Mutating a nanobody against an EscE/YscE/SsaE family co-chaperone

The starting design is a 126-residue nanobody modelled with all three CDR loops against a helical face of its target, an EscE/YscE/SsaE family type III secretion needle protein co-chaperone from Endozoicomonas. All structures and effects described here come from computational prediction and may not reflect real binding.

Target sequence: MKDQNTDNEKIHLSDLEDRLILDTQGELREEVLKELVEEAFRLKTARDKGLSPDEFETNDRMITALMAAAEVVDKTWNTHHKKH

Starting nanobody: QVQLVESGGGSVQAGGSLRLSCAASGNTSSIYLMGWFRQAPGKEREGVAALFTSSGNTYYADSVKGRFTVSLDNAKNTVYLQMNSLKPEDTALYYCAAARLFNAVRFPHPNSEFYWGQGTQVTVSA

Predicted structure:
Amino acid sequence: MKDQNTDNEKIHLSDLEDRLILDTQGELREEVLKELVEEAFRLKTARDKGLSPDEFETNDRMITALMAAAEVVDKTWNTHHKKH
Amino acid sequence: QVQLVESGGGSVQAGGSLRLSCAASGNTSSIYLMGWFRQAPGKEREGVAALFTSSGNTYYADSVKGRFTVSLDNAKNTVYLQMNSLKPEDTALYYCAAARLFNAVRFPHPNSEFYWGQGTQVTVSA
């Protein structure tokens, strides 16, 4: 993982877009997408156990955010690597 | 496109066991969840068990937890459903299903965008 040597001094948040630009084979893209979608799935199944109205709303917002993040990651990768 | 072929259905007495198989072919790299649905006469199709193909994380409907086990052979792109301690209420047509990444969150609800097998009958006699 090349980022360990170049990013260890940074004080800002990890720059996922920079890592996706270097991800020419799509391995990072695929791992990130799988993690986001699987977390959304875990949150959805947790709703089946019964949540208060406030917990249910928070859970739904998190599911929506995770799926939106997955779409952004996929779109960002395609923007830098999609062939015509 | 993905083709799914189920096998292993049949008749068994209550308390018995069956093992279902579902072999996937075609563009299998697009599959992120594989699982099983069932539909009993007069009932809606329901998700029974599934697993995520990369992580191996599993889901089970409450009615089958502890009795059914889903597993995957990545080398063969084949998902299995081991059904133990079968009950008459497990009688149903069992369908293999596979989902692309963004569709996987719809499990355990049936969805027309899943890939579907033709189904295999499981009959459990009292």
């Amino acid at each position: 993982m090349k980022d360990q040597n170049t990013d260890n001094e940074k004080i800002h948040l990890s720059d996922l877009e920079d890592r996706l630009i270097l991800d020419t084979q799509g391995e990072l893209r695929e791992e990130v997408l799988k993690e986001l979608v699987e977390e959304a799935f875990r949150l959805k199944t947790a709703r089946d156990k019964g949540l208060s109205p406030d917990e249910f709303e928070t859970n739904d917002r998190m599911i929506t955010a995770l799926m939106a993040a997955a779409e952004v990651v996929d779109k960002t990768w395609n923007t830098h690597h999609k062939k015509h | 496109q993905v083709q799914l072929v189920e096998s292993g259905g049949g008749s068994v007495q209550a308390g018995g066991s069956l093992r279902l198989s579902c072999a996937a072919s075609g563009n299998t790299s697009s599959i992120y969840l594989m699982g099983w649905f069932r539909q009993a006469p007069g009932k809606e199709r329901e998700g029974v068990a599934a697993l995520f193909t990369s992580s191996g994380n599993t889901y089970y409907a409450d009615s089958v937890k502890g009795r059914f086990t889903v597993s995957l052979d990545n080398a063969k792109n084949t998902v299995y459903l081991q059904m133990n301690s079968l009950k008459p209420e497990d009688t149903a047509l069992y369908y293999c299903a596979a989902a692309r990444l963004f569709n996987a969150v719809r499990f355990p609800h049936p969805n027309s965008e899943f890939y579907w097998g033709q189904g295999t009958q499981v009959t459990v006699s009292a």

Numbering is sequential along each chain, with no antibody scheme applied. In CDR1, Tyr32 hydrogen bonds to the target's Glu30. CDR2 gathers around the target's Glu38 and Phe41, while CDR3 covers its Leu33, Val37, Phe41, Met67 and Ala70 and makes backbone hydrogen bonds to its Lys44. Mutations are named by nanobody position.

The first mutant has proline in place of Phe52 and phenylalanine in place of Arg106, and its predicted affinity slips. Phe52 rests on the target's Glu38 and Phe41, while Arg106 only grazes its Lys44. The mutant has no reliable pose, so the cause is unclear.

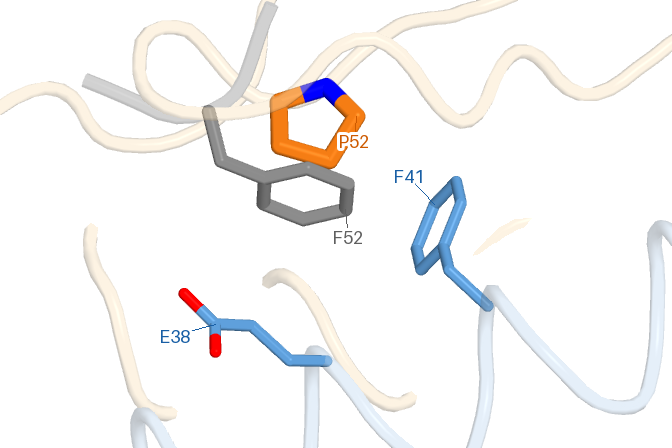
Proline in place of Phe52 by the target's Glu38 and Phe41, with the old side chain gray, the new one orange and target residues blue. The close-ups each come from a single predicted structure, whose polar contacts are dashed; the discussion ignores those that don't recur across predictions.

With tyrosine in place of Phe52 and aspartate in place of Phe107, predicted recognition deteriorates sharply. No convincing pose emerges. Both original rings lie against the target's Phe41, and a carboxylate is probably a poor partner for that nonpolar surface.

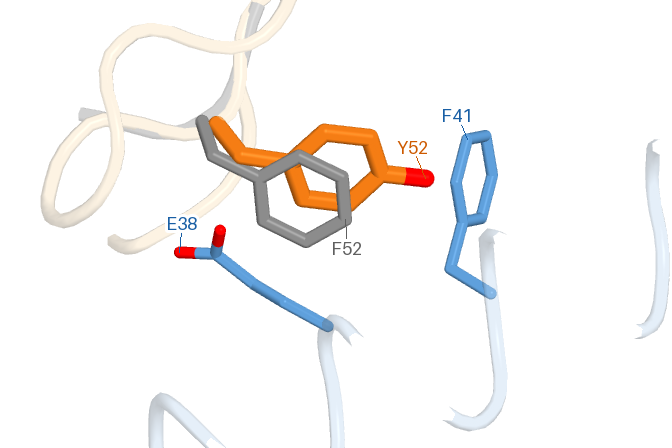
Tyrosine in place of Phe52, overlaid on the earlier pose, with the target's Glu38 and Phe41.

In the mutant with tryptophan in place of Phe107 and tyrosine in place of Pro108, the modelled interaction is strengthened. Trp107 stays on the target's Phe41, though the backbone hydrogen bond goes. Where proline hardly reaches the target's Lys44, tyrosine lies against Lys44, Thr45 and Asp48 and hydrogen bonds to Thr45. The added aromatic surface plausibly helps, and this becomes the current lead.

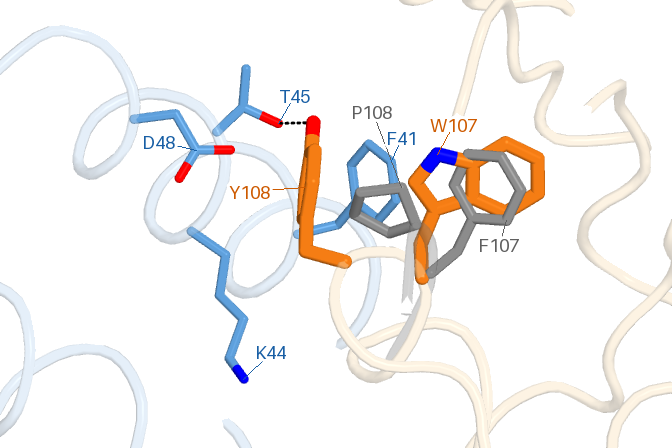
Tryptophan in place of Phe107 and tyrosine in place of Pro108, with the target's Phe41, Lys44, Thr45 and Asp48.

Arginine in place of Ser30, with isoleucine in place of Leu33, is expected to improve binding. Serine has no lasting contact, whereas arginine forms salt bridges to the target's Glu30 and Asp74, which may outweigh the nearby positive charge of its Arg29. Ile33 meets the target's Phe41 just as leucine does. Both mutations are kept.

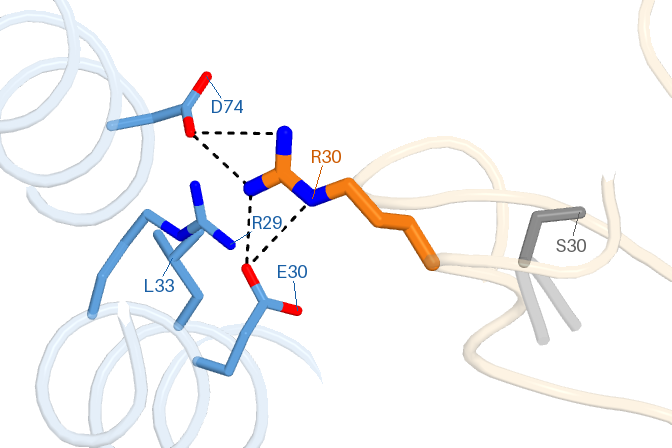
Arginine in place of Ser30, with the target's Arg29, Glu30, Leu33 and Asp74.

Introducing leucine in place of Arg30 and valine in place of Tyr108 badly impairs predicted binding. The placement becomes uncertain. Leucine cannot make the salt bridges, and valine is much smaller than Tyr108, which in the current lead now rests on the target's Phe41. Either loss could matter.

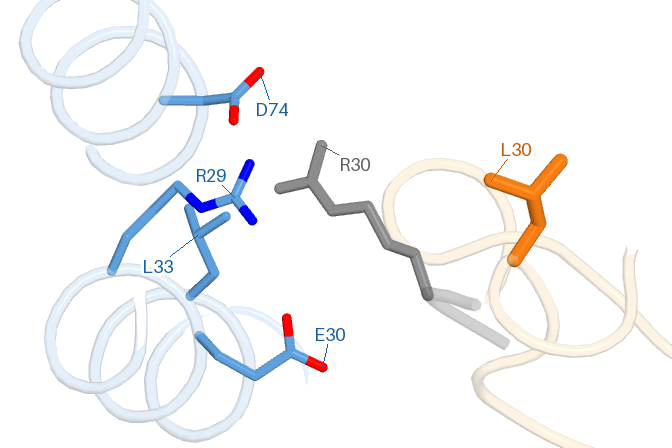
Leucine in place of Arg30, with the target's Arg29, Glu30, Leu33 and Asp74.

For tyrosine in place of Ser54 with isoleucine in place of Leu101, the computed association is less favorable than the current lead's. Tyr54 adds hydrogen bonds to the target's Glu38 and Lys34 backbone, and Ile101 touches its Leu33, Lys34 and Val37, where leucine only brushes Val37. However, Arg30 loses the target's Asp74, and Tyr32 loses its Leu33 and Val37, so the local gains may come at the expense of CDR1.

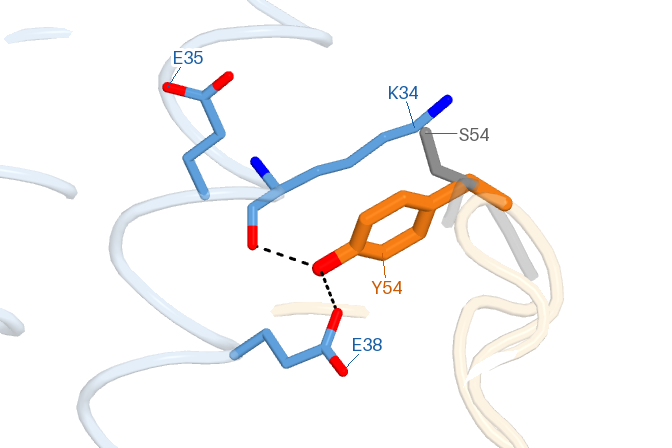
Tyrosine in place of Ser54, with the target's Lys34, Glu35 and Glu38.

Where isoleucine in place of Tyr32 accompanies tyrosine in place of Ser54, predicted affinity drops. Ile32 keeps the target's Lys34 and Val37 but gives up its Leu33 and the hydrogen bond to Glu30. Tyr54 merely touches the target's Lys34, as serine does, which seems little compensation.

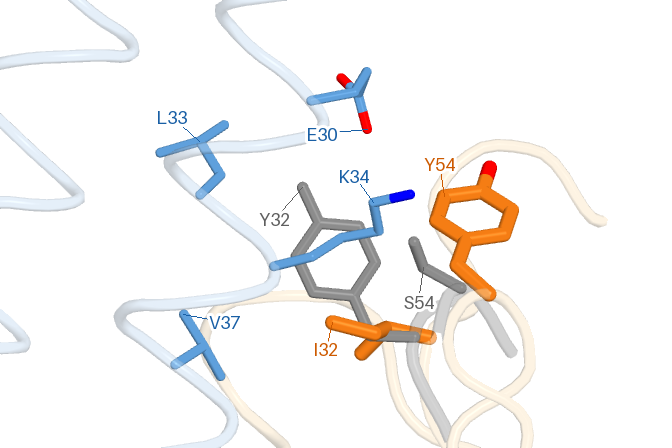
Isoleucine in place of Tyr32 and tyrosine in place of Ser54, with the target's Glu30, Leu33, Lys34 and Val37.

Put serine in place of Arg30 and aspartate in place of Phe114, and modelled recognition deteriorates greatly, with no dependable pose. Serine forfeits the salt bridges, but earlier designs dock with serine there. Phe114 has no steady target contact, so it may instead support the shape of CDR3.

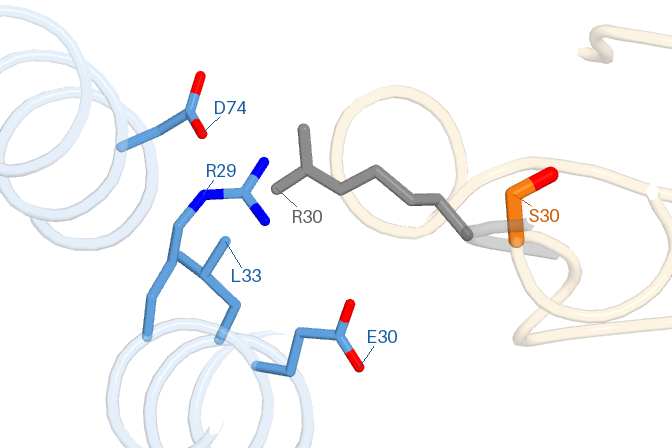
Serine in place of Arg30, with the target's Arg29, Glu30, Leu33 and Asp74.

With methionine in place of Tyr59 and asparagine in place of Tyr108, the predicted interaction is much weakened. Both tyrosines contact the target's Phe41, and Tyr59 also hydrogen bonds to its Glu38 and Arg42. Removing two rings from one patch may be why no clear pose remains.

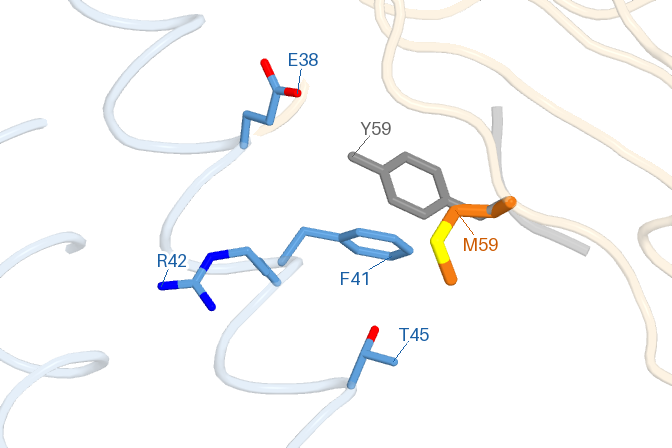
Methionine in place of Tyr59, with the target's Glu38, Phe41, Arg42 and Thr45.

Valine in place of Phe52, with proline in place of Arg100, is expected to strengthen binding. Position 52 leaves the target's Glu38 and Phe41, and position 100 has no steady contact before or after. The nanobody shifts, bringing Leu101 onto the target's Glu30 and Leu33 and breaking Arg30's salt bridges. Proline might stiffen CDR3, but the contacts alone don't explain the gain. This is the new current lead.

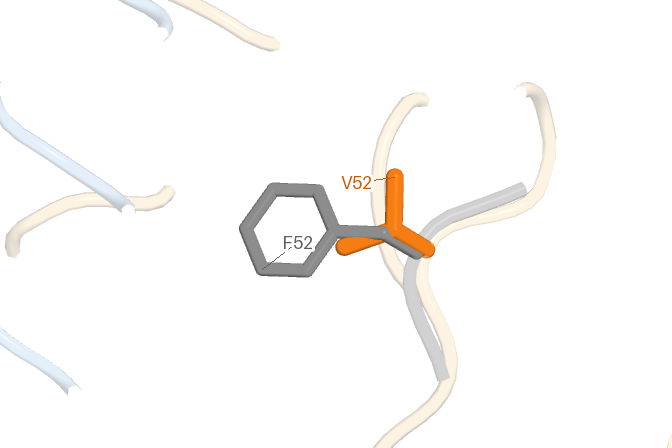
Valine in place of Phe52, with the old binder overlaid on the new pose and no target residue near enough to draw.

Introducing leucine in place of Val105 and phenylalanine in place of Trp107 severely impairs modelled binding. Val105 nestles among the target's Leu36, Val37, Leu66, Met67 and Ala70, where leucine may be too long, and phenylalanine offers the target's Phe41 a smaller ring. Without a trustworthy pose, both explanations are tentative.

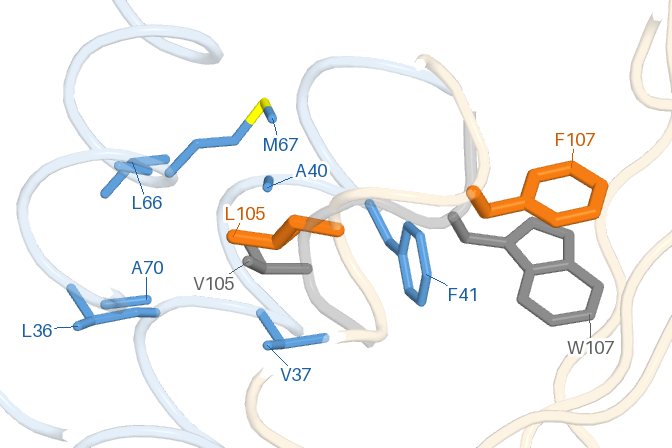
Leucine in place of Val105 and phenylalanine in place of Trp107, with the target's Leu36, Val37, Phe41, Leu66, Met67 and Ala70.

For leucine in place of Ile33 with asparagine in place of Phe102, the predicted association is favored over the current lead's. Position 33 returns to its original residue and stays on the target's Phe41. Phe102 only leans on the target's Asp74, whereas asparagine also hydrogen bonds to it, likely a better match for a carboxylate. Both mutations carry forward.

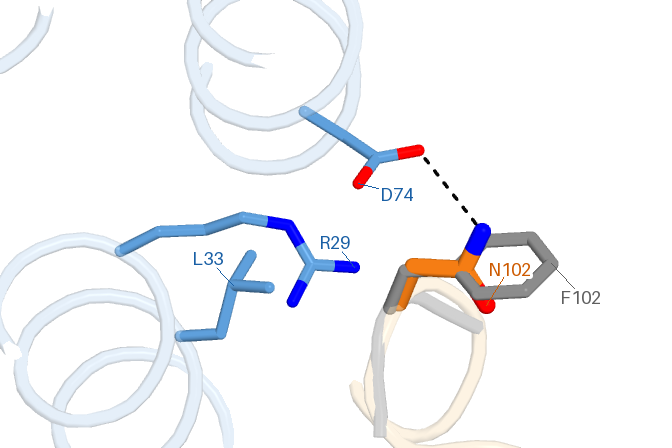
Asparagine in place of Phe102, with the target's Arg29, Leu33 and Asp74.

With lysine in place of Tyr32 and arginine in place of Leu101, computed affinity plunges. The original pair covers the target's Glu30, Leu33, Lys34 and Val37, but neither replacement holds a contact, and the nanobody moves. Two positive charges probably sit poorly by the target's Lys34 and its nonpolar neighbors.

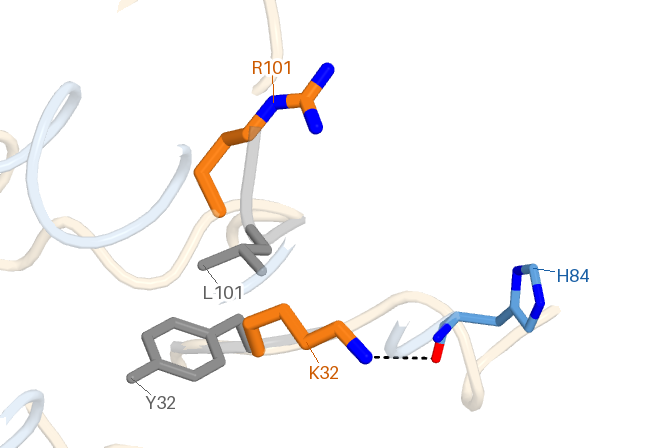
Lysine in place of Tyr32 and arginine in place of Leu101, with the old binder overlaid on the new pose and the target's His84 drawn.

Should the nanobody carry arginine in place of Tyr32 and lysine in place of Arg106, recognition is predicted to deteriorate steeply. No pose is well defined. Arg32 would bring positive charge toward the target's Lys34. Arg106 now lies on the target's Met67 and forms a salt bridge with its Glu71, a geometry the shorter lysine may not reproduce.

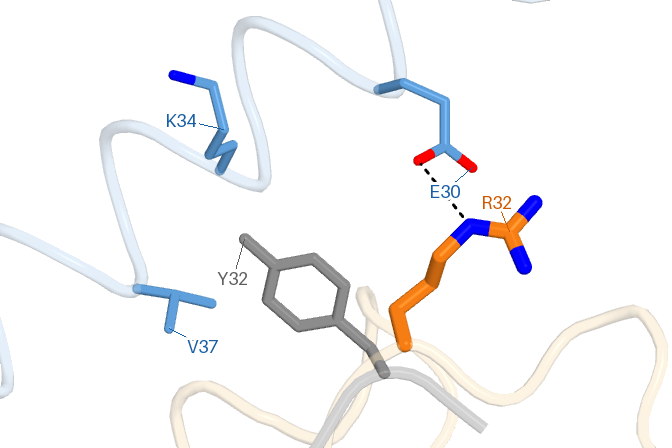
Arginine in place of Tyr32, with the target's Glu30, Lys34 and Val37.

In the mutant with histidine in place of Ala50 and lysine in place of Leu101, the modelled interaction is far weaker. Lys101 gains a salt bridge to the target's Glu30 but loses its Lys34, as does Tyr32. His50 touches the target's Phe41 like alanine, yet Trp107 loses that contact, perhaps crowded out.

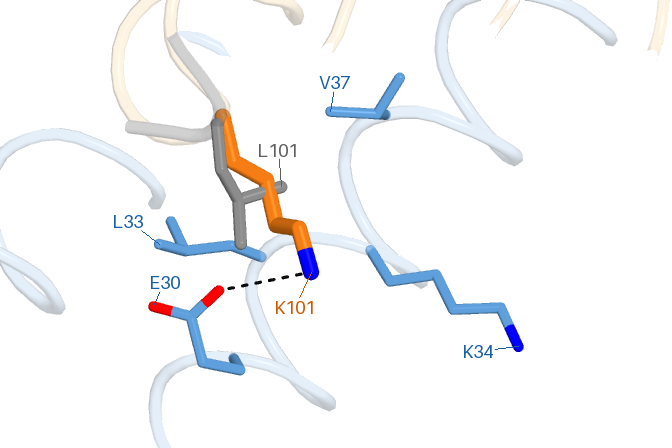
Lysine in place of Leu101, with the target's Glu30, Leu33, Lys34 and Val37.

Leucine in place of Tyr32, with tyrosine in place of Arg106, is expected to weaken binding greatly. There is no credible pose to inspect, but leucine lacks the ring that covers the target's Lys34 and Val37, and tyrosine cannot form a salt bridge with its Glu71.

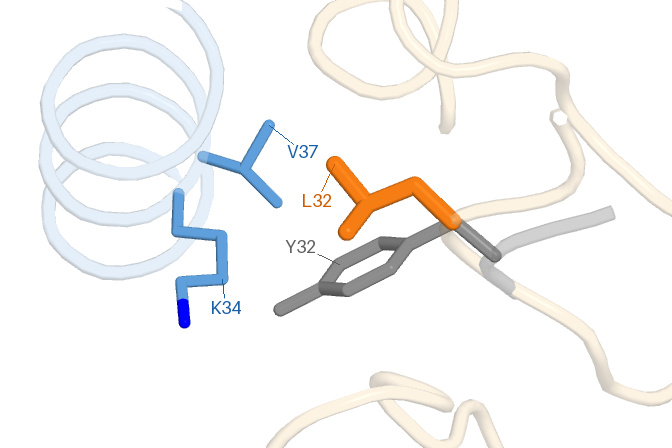
Leucine in place of Tyr32, with the target's Lys34 and Val37.

Introducing tyrosine in place of Leu101 and aspartate in place of Asn102 heavily impairs predicted binding, leaving the pose unresolved. Aspartate would turn a hydrogen bond with the target's Asp74 into a clash of like charges, and tyrosine may be too bulky against its Glu30, Leu33 and Lys34.

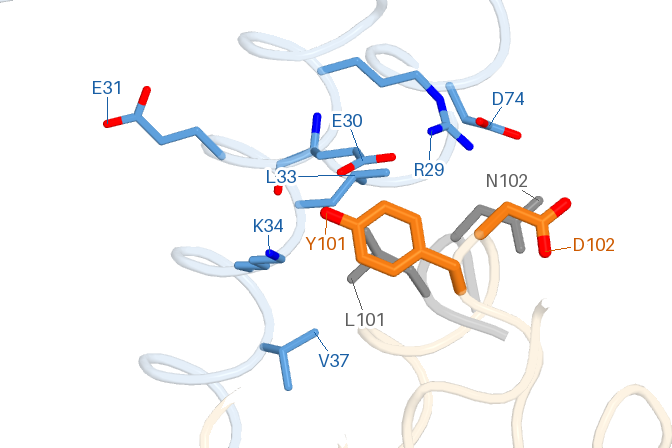
Tyrosine in place of Leu101 and aspartate in place of Asn102, overlaid on the earlier pose, with target residues including Glu30, Leu33, Lys34 and Asp74.

The best design overall differs from the start by Arg30, Val52, Pro100, Asn102, Trp107 and Tyr108. It is predicted to bind far better, with a confidently modelled interface.

Final nanobody: QVQLVESGGGSVQAGGSLRLSCAASGNTSRIYLMGWFRQAPGKEREGVAALVTSSGNTYYADSVKGRFTVSLDNAKNTVYLQMNSLKPEDTALYYCAAAPLNNAVRWYHPNSEFYWGQGTQVTVSA

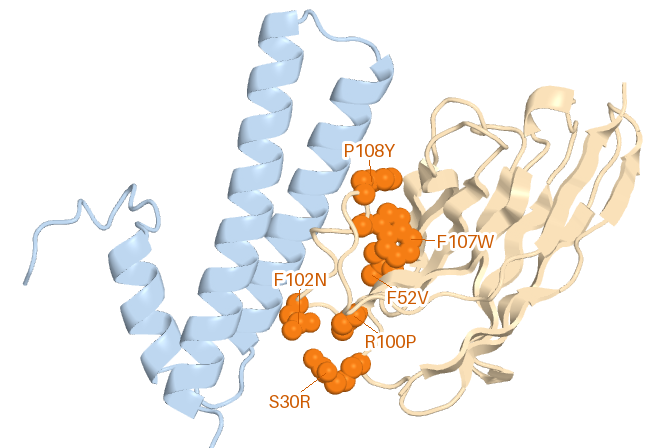
The final complex, with the target pale blue, the nanobody pale orange and side chains that differ from the start as orange spheres.

Since mutations come in pairs, single-position preferences are inferences. The predictions favor surrounding the target's Phe41 with the nanobody's aromatic Tyr59, Trp107 and Tyr108, alongside Leu33 and a small Ala50. They favor a compact Val105 against the target's Leu36, Leu66, Met67 and Ala70, and Tyr32 and Leu101 over the stretch from its Glu30 to Val37. At the polar edge, they favor a neutral hydrogen bond donor at 102 for the target's Asp74 and arginine at 106 for its Glu71.

They disfavor positive charge at nanobody positions 32 and 101, aspartate at 102 or 107, tyrosine at 54, and smaller side chains replacing the aromatics around the target's Phe41. A new salt bridge or hydrogen bond does not appear to pay when it costs the packing already in place.